Interviewer: The target is the DUF2513 domain-containing protein from Dialister invisus: MKRDLDLLRNMLLKIEKLNSANTQITKESFSDLNSDIDLIYYHLQLLNDAGFIESSDISWKLSSNMLVKRLTFSGCEYLDLVRNQGIWENTKSKLIKIGGSASISIIKEVAESVVREGLKTFT

The starting antibody Fv, numbered sequentially along each chain, is: VH: EVQLVESGGGVVQPGGSLRLSCAVSGFTVSSDDMHWVRQAPGKGLDWVSLIDDDRGDKYYADSVKGRFTISRDSSKNSLYLQMNSLRTEDTALYYCAKNKMTTGDGQLQLDNIWGQGTMVTVSS VL: DIQMTQSPSSLSASVGDRVTITCRASQSIRTKLNWYQQKPGKAPKLLIYVALLRPSGVPSRFSGSGSGTDFTLTISSLQPEDFATYYCQQLYSYPYTFGPGTKVDIK

Backbone model:
Amino acid sequence: MKRDLDLLRNMLLKIEKLNSANTQITKESFSDLNSDIDLIYYHLQLLNDAGFIESSDISWKLSSNMLVKRLTFSGCEYLDLVRNQGIWENTKSKLIKIGGSASISIIKEVAESVVREGLKTFT
Amino acid sequence: EVQLVESGGGVVQPGGSLRLSCAVSGFTVSSDDMHWVRQAPGKGLDWVSLIDDDRGDKYYADSVKGRFTISRDSSKNSLYLQMNSLRTEDTALYYCAKNKMTTGDGQLQLDNIWGQGTMVTVSS
Amino acid sequence: DIQMTQSPSSLSASVGDRVTITCRASQSIRTKLNWYQQKPGKAPKLLIYVALLRPSGVPSRFSGSGSGTDFTLTISSLQPEDFATYYCQQLYSYPYTFGPGTKVDIK
């Protein structure tokens, strides 16, 4: 399965929203973002591996699943960089110029650069 | 509405046999994990047997293995426990129970439903 | 077989108290543990599944925590209707053994 940066961002946004509603967040909580439940679980694993969420295993029989407990500090910091749609679109546009695929650290650098350029416009 | 109704309990002598039935409604007996759990008077819960939801693989507690046989009949929508070579320690209230992990409206749920039990008394 | 223990075996508490019941497995069961409530003369009722999740219809004062070998059921504010015996059950490997139960009496 290929990593989908839009899906990762949209899942982080949804986790933030659902966490304020005191909801038990599982892979089923993201069906509106993508109908492929295995892809959703894979992206939950990616968010966990990146240190962006704290989670617990709740797998049942042959069905893998996790309970998302909260966003981590790193998850919040990443989300703050990429939450604004304009910044995210500009970040993706710049990433396309370098091949469309990049490490999280490169994505963060590009997003920070987009934010910094936006701040100059207002100052 | 999901219902499980046990029957076939009674009083038997040691070495005797009984067949317990669990009539299910509101779901298909083969679609869920089906369990037998027993409780001796004044005692805790004791897991007896399972037939799983897919291939119908059967599992037993060591204390009943070789003497009890779990089965299901989809045409009658029923679960069964054939109990042979009964012993006084098999005296208990016998429950059938179902487990099914389900989803709806983006919410995971374990549907766990029990019957009310049927009493088996093994005494000389 | 995986042996399950519970502590305490019984307790008495007042309405409004926070009650904690523990369950221990003889080997890791990850989070494959259910909690049940049983009132006298009634069938057990599921309170918590996969150690952590509450099914719909179960009051929010019930919560579960733990993984591996040590698990906790917490009742945040004990109510008169919570008089019951509480059982844990591991669903990691056959046989799916129950704990011996914890009896909760309301003073």

Designer: All structures and outcomes here are predictions rather than measurements, and real binding may differ.

Interviewer: What does light p.Thr31Asn do?

Designer: Light Thr31, in CDR-L1, rests against target Asp57 and hydrogen-bonds to its backbone. With asparagine, the variant is far less likely to bind, by the model. No reliable pose emerges, but threonine's short, branched shape may matter for positioning that bond.

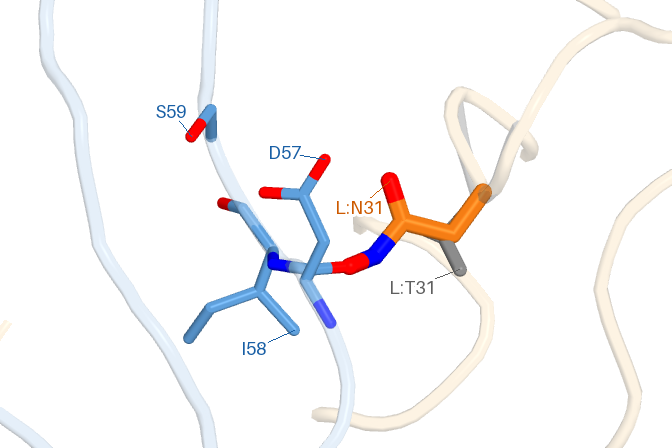
Light p.Thr31Asn near target Asp57, Ile58 and Ser59, with the old side chain gray, the new one orange and target residues blue. Only one of the repeated predictions is pictured each time, with dashes for its possible hydrogen bonds; the discussion ignores those that don't recur across predictions.

Interviewer: What about light p.Leu53Phe?

Designer: This CDR-L2 leucine lies against target Gln24, Ile58 and Leu67. The calculation strongly disfavors the mutation and cannot place the antibody with confidence. The ring may fit this surface poorly.

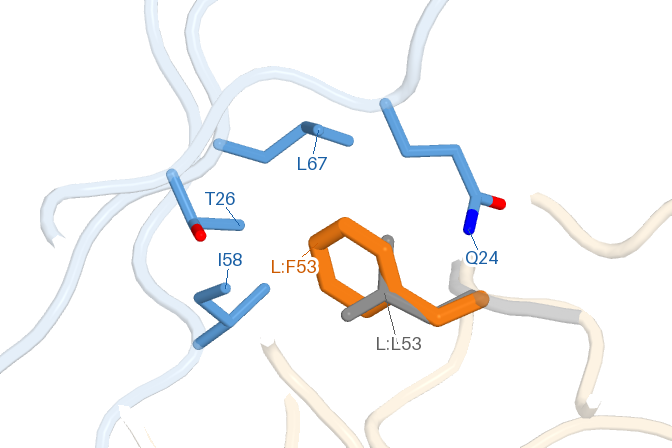
Light p.Leu53Phe, overlaid on the earlier pose, with target Gln24, Thr26, Ile58 and Leu67.

Interviewer: And light p.Leu53Thr together with heavy p.Asn99Tyr?

Designer: That replaces the same leucine and a CDR-H3 asparagine that grazes target Trp60. The pair is predicted to destabilize the complex greatly, leaving no dependable structure. Lost hydrophobic contact or the tyrosine's bulk could be responsible. The starting design remains the current lead.

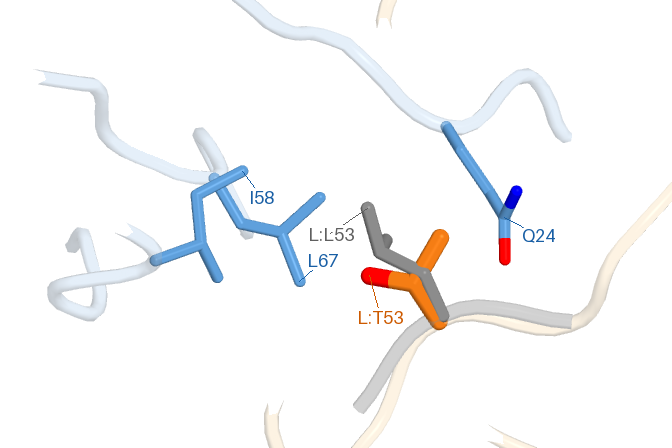
Light p.Leu53Thr, overlaid on the earlier pose, with target Gln24, Ile58 and Leu67.

Interviewer: How does light p.Lys32Asp fare?

Designer: Light Lys32, in CDR-L1, only brushes target Ser59 and Lys61. The variant is favored by the calculation and becomes the current lead. The aspartate hydrogen-bonds to the backbone of target Trp60 and Lys61. A carboxylate can accept bonds from backbone amides, as lysine's amine cannot, and probably suits the nearby positive charge too.

Other contacts shift. Light Arg30 trades its salt bridge with target Asp57 for contacts with target Ser59 and the Lys61 backbone. Light Thr31 loses its bond to target Asp57 but meets Ile58, and heavy Asp53 loses its salt bridge to target Lys61.

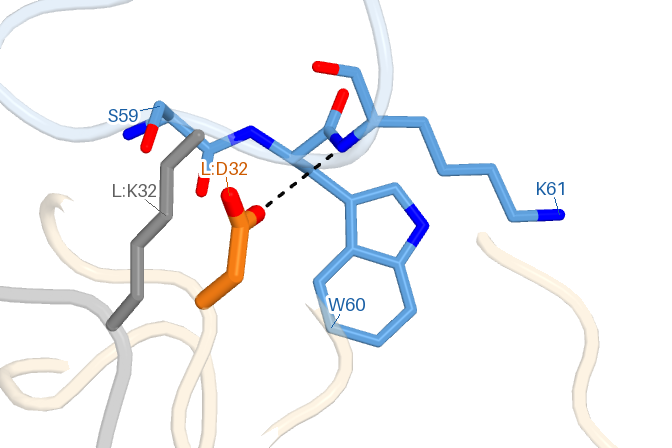
Light p.Lys32Asp with target Ser59, Trp60 and Lys61.

Interviewer: What happens with heavy p.Asp33Trp and light p.Arg54Gly?

Designer: Heavy Asp33, in CDR-H1, forms a salt bridge with target Lys61, while the backbone of light Arg54, in CDR-L2, bonds to target Gln24. By the model, this variant is much less likely to bind than the current lead, and its pose is uncertain. Tryptophan may crowd the site, or glycine may loosen its loop.

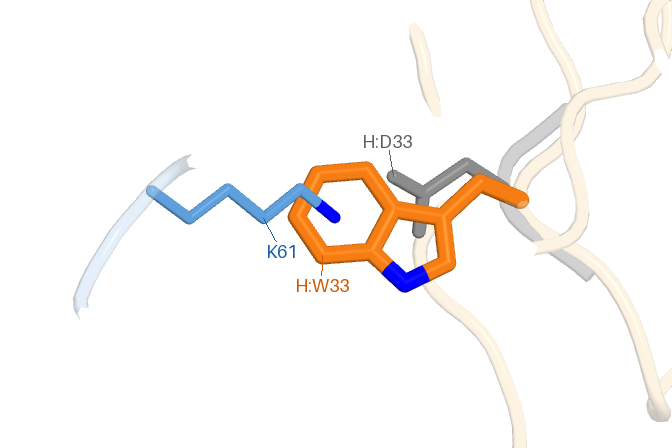
Heavy p.Asp33Trp, overlaid on the earlier pose, with target Lys61.

Interviewer: What of heavy p.Thr103Asp with heavy p.Leu108Phe?

Designer: Both original residues belong to CDR-H3 and lean on target Glu28. Predicted stability is about the same, so neither mutation is kept. The aspartate hardly reaches Glu28, whereas the phenylalanine touches target Thr26, Glu28 and Ile58. Light Leu53 loses target Ile58 and light Leu91 loses target Trp60, so gains and losses may cancel.

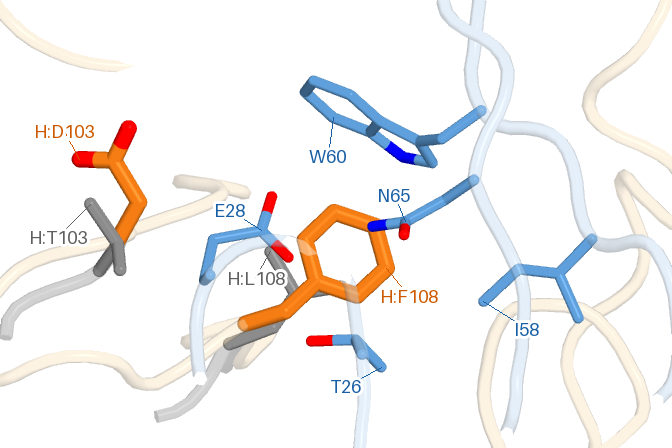
Heavy p.Thr103Asp and p.Leu108Phe with target Thr26, Glu28, Ile58 and Trp60.

Interviewer: And light p.Arg30Thr with light p.Leu52Val?

Designer: Light Arg30 contacts target Ser59 and the Lys61 backbone, and light Leu52, in CDR-L2, sits against target Ile58 and Leu67. The pair is predicted to stabilize the complex, and both mutations join the current lead.

The threonine hydrogen-bonds to target Ser59, and the valine retains target Leu67. Heavy Gly106 gains a backbone bond with target Ser29, light Asp32 settles against target Trp60, and light Tyr96 bonds to target Lys61. Heavy Asp33 loses its salt bridge, and light Thr31 its bonds to target Ser59. Smaller side chains may let the antibody seat differently, though neither mutation can be credited alone.

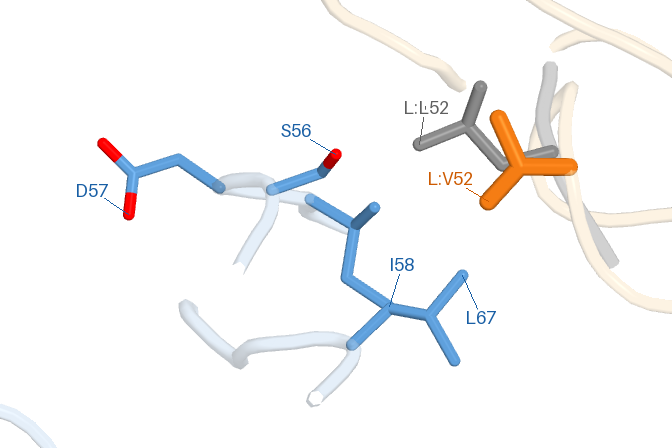
Light p.Leu52Val with target Ser56, Asp57, Ile58 and Leu67.

Interviewer: What follows from heavy p.Leu108Tyr and light p.Thr30Ser?

Designer: Heavy Leu108 rests on target Glu28, and light Thr30 bonds to target Ser59. This variant is heavily disfavored by the calculation. The tyrosine touches target Thr26, Glu28, Ile58 and Asn65 and bonds to the Ile58 backbone, but the serine merely skims target Asp57. Heavy Gly106 loses its bond, and light Thr31 and Asp32 lose packing against target Ile58 and Trp60, respectively. Those losses plausibly outweigh the ring's contacts, whichever mutation causes them.

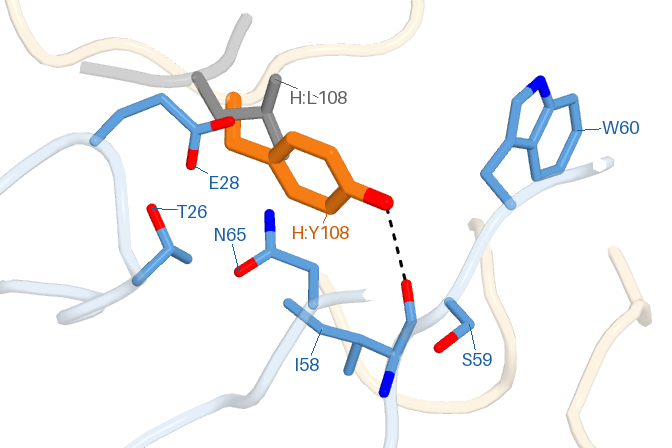
Heavy p.Leu108Tyr with target Thr26, Glu28, Ile58 and Asn65.

Interviewer: How about heavy p.Gln107Asn and light p.Arg54Thr?

Designer: Heavy Gln107, in CDR-H3, has faint contact with target Thr23 and Gln24, and light Arg54 bonds to that same Gln24. The variant is about as likely to bind, by the model, so the current lead stays. The asparagine grazes target Thr23, and the threonine keeps the Gln24 bond, presumably because it comes from the antibody's backbone.

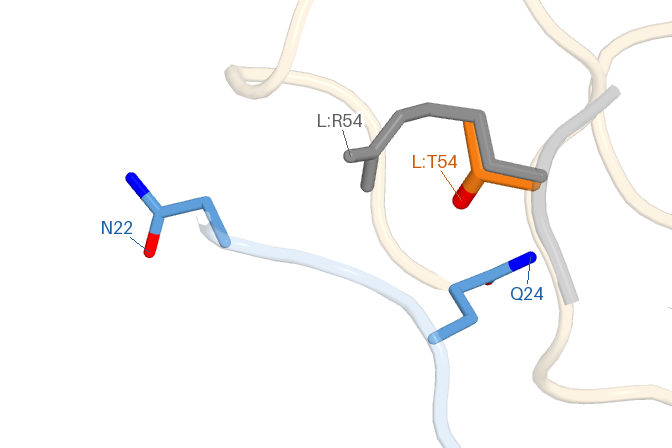
Light p.Arg54Thr with target Asn22 and Gln24.

Interviewer: What does light p.Asp32Phe do?

Designer: The aspartate lies against target Trp60 and bonds to the Lys61 backbone. Replacing it is predicted to destabilize the complex severely, with no trustworthy pose. Like the original lysine, phenylalanine has no side-chain acceptor, which may explain why both trail aspartate.

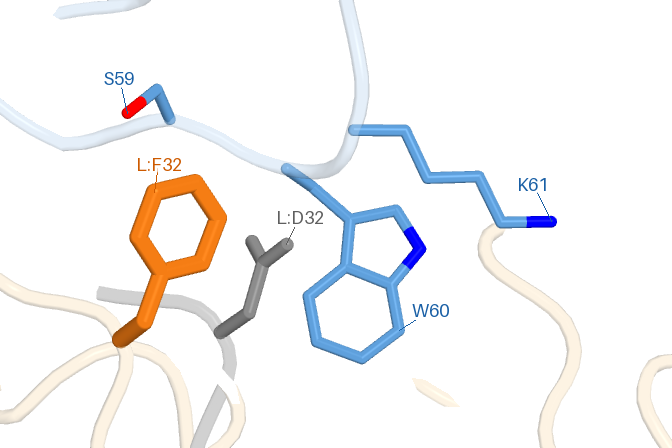
Light p.Asp32Phe with target Ser59, Trp60 and Lys61.

Interviewer: And heavy p.Gly106Leu with light p.Leu91Gln?

Designer: Heavy Gly106, in CDR-H3, shares a backbone bond with target Ser29. Light Leu91, in CDR-L3, touches target Trp60 and bonds through its backbone to target Lys61. The calculation favors this variant, making it the current lead. Both bonds disappear, but the new leucine spreads over target Ser29, Ser31 and Asp32, while the glutamine stays against Trp60. Covering that helical patch may help, although the two mutations' effects cannot be separated.

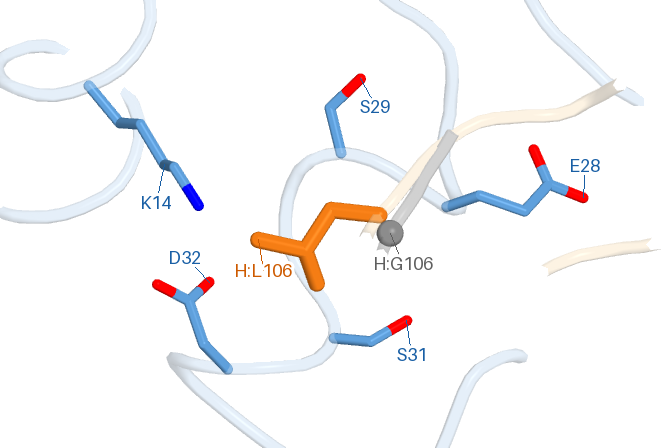
Heavy p.Gly106Leu with target Ser29, Ser31 and Asp32.

Interviewer: What about light p.Asn34Leu?

Designer: This CDR-L1 asparagine just reaches target Trp60. The mutation is neither favored nor disfavored by the calculation and is not carried forward. Leucine makes fuller contact with the tryptophan, apparently without net benefit.

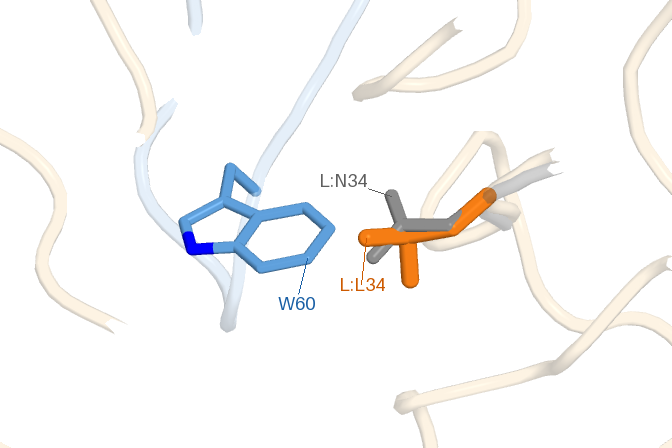
Light p.Asn34Leu with target Trp60.

Interviewer: How do light p.Leu33Met and light p.Leu53Tyr fare together?

Designer: Light Leu33, in CDR-L1, brushes target Trp60, and light Leu53 now rests on target Gln24 and Leu67. The model makes this variant far less likely to bind and finds no convincing arrangement. A poorly fitting ring is a reasonable suspicion, but methionine could contribute.

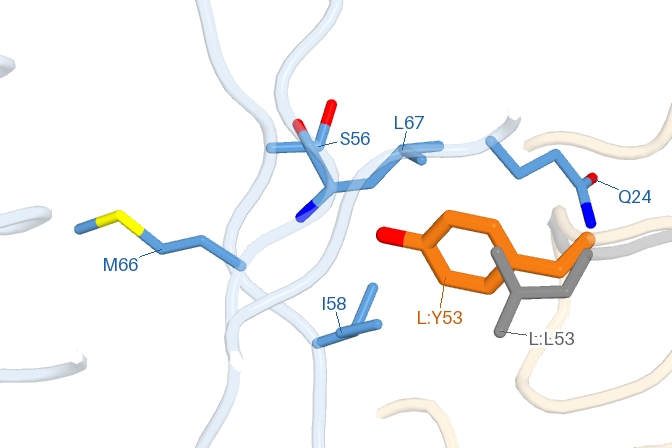
Light p.Leu53Tyr, overlaid on the earlier pose, with target Gln24, Ile58 and Leu67.

Interviewer: And light p.Leu53Phe alone, on the current lead?

Designer: The leucine again starts against target Gln24 and Leu67. The mutation is predicted to destabilize the complex, though less sharply than in the starting design. The ring keeps both contacts and adds target Thr26 and Ile58. Target Gln24 loses its bond to light Arg54 and engages heavy Gln107 and Leu108, suggesting that the extra bulk forces an unhelpful rearrangement.

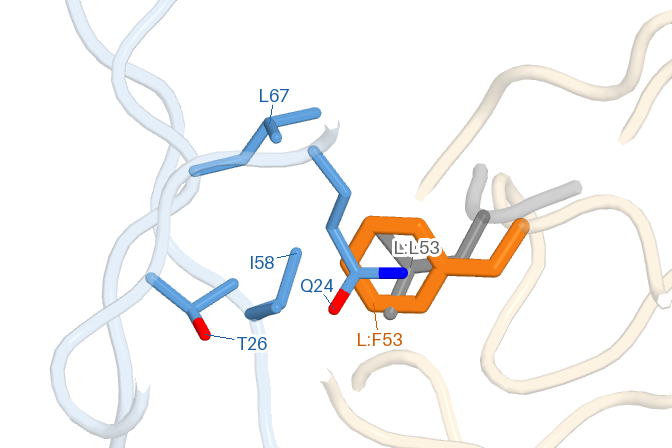
Light p.Leu53Phe with target Gln24, Thr26, Ile58 and Leu67.

Interviewer: What happens with heavy p.Leu106Ile?

Designer: Heavy Leu106 covers target Ser29, Ser31 and Asp32. Isoleucine is disfavored by the calculation, so leucine stays. The packing gives way to a bond from the isoleucine's backbone to target Ser29. Branching closer to the backbone probably suits this patch less well.

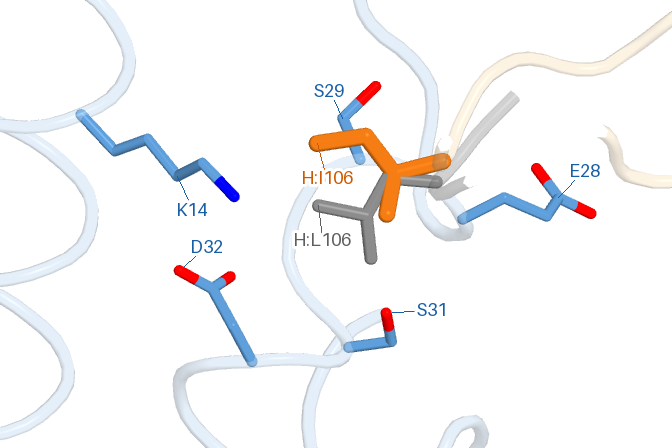
Heavy p.Leu106Ile with target Ser29, Ser31 and Asp32.

Interviewer: Which design comes out best overall?

Designer: It carries heavy p.Gly106Leu with light p.Arg30Thr, p.Lys32Asp, p.Leu52Val and p.Leu91Gln: VH: EVQLVESGGGVVQPGGSLRLSCAVSGFTVSSDDMHWVRQAPGKGLDWVSLIDDDRGDKYYADSVKGRFTISRDSSKNSLYLQMNSLRTEDTALYYCAKNKMTTGDLQLQLDNIWGQGTMVTVSS VL: DIQMTQSPSSLSASVGDRVTITCRASQSITTDLNWYQQKPGKAPKLLIYVAVLRPSGVPSRFSGSGSGTDFTLTISSLQPEDFATYYCQQQYSYPYTFGPGTKVDIK

By the model, it is far more likely to bind than the starting design, and its interface is predicted with moderate confidence.

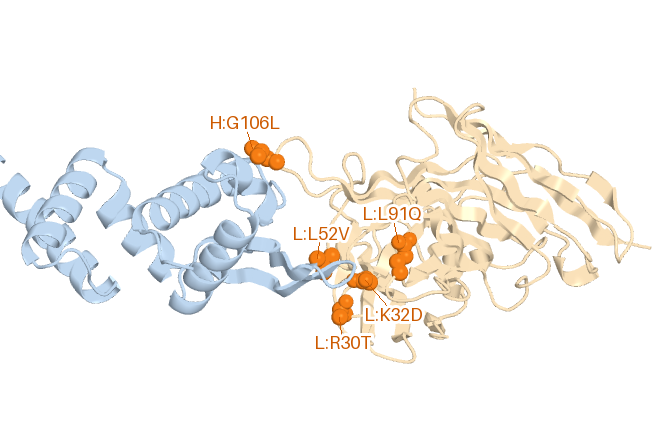
The whole final complex, with the target pale blue, the antibody pale orange and side chains that differ from the start as orange spheres.

Interviewer: So what does this target want from a binder?

Designer: The predictions favor an interface centered on target Ile58 through Leu62. The clearest preference is aspartate at light 32, accepting a hydrogen bond from the target backbone. Threonines at light 30 and 31 bond to target Ser59. Heavy Met101 with light Val50 and Gln91 surround target Trp60, while light Tyr96 bonds to target Lys61 and light Tyr92 meets target Leu62.

On either side, the favored design uses aliphatic side chains: light Val52 and Leu53 against target Leu67, and heavy Leu106 on the helical patch, where isoleucine does not substitute. Heavy Thr103 and Leu108 cover target Glu28. Light 54 bonds through its backbone and appears to accept arginine or threonine.

The predictions argue against phenylalanine at light 32, aromatic rings at light 53 and asparagine at light 31. They also caution against judging a mutation by its added contacts: rings at heavy 108 and light 53, and leucine at light 34, all touch more of the target, yet no variant carrying them improves predicted binding.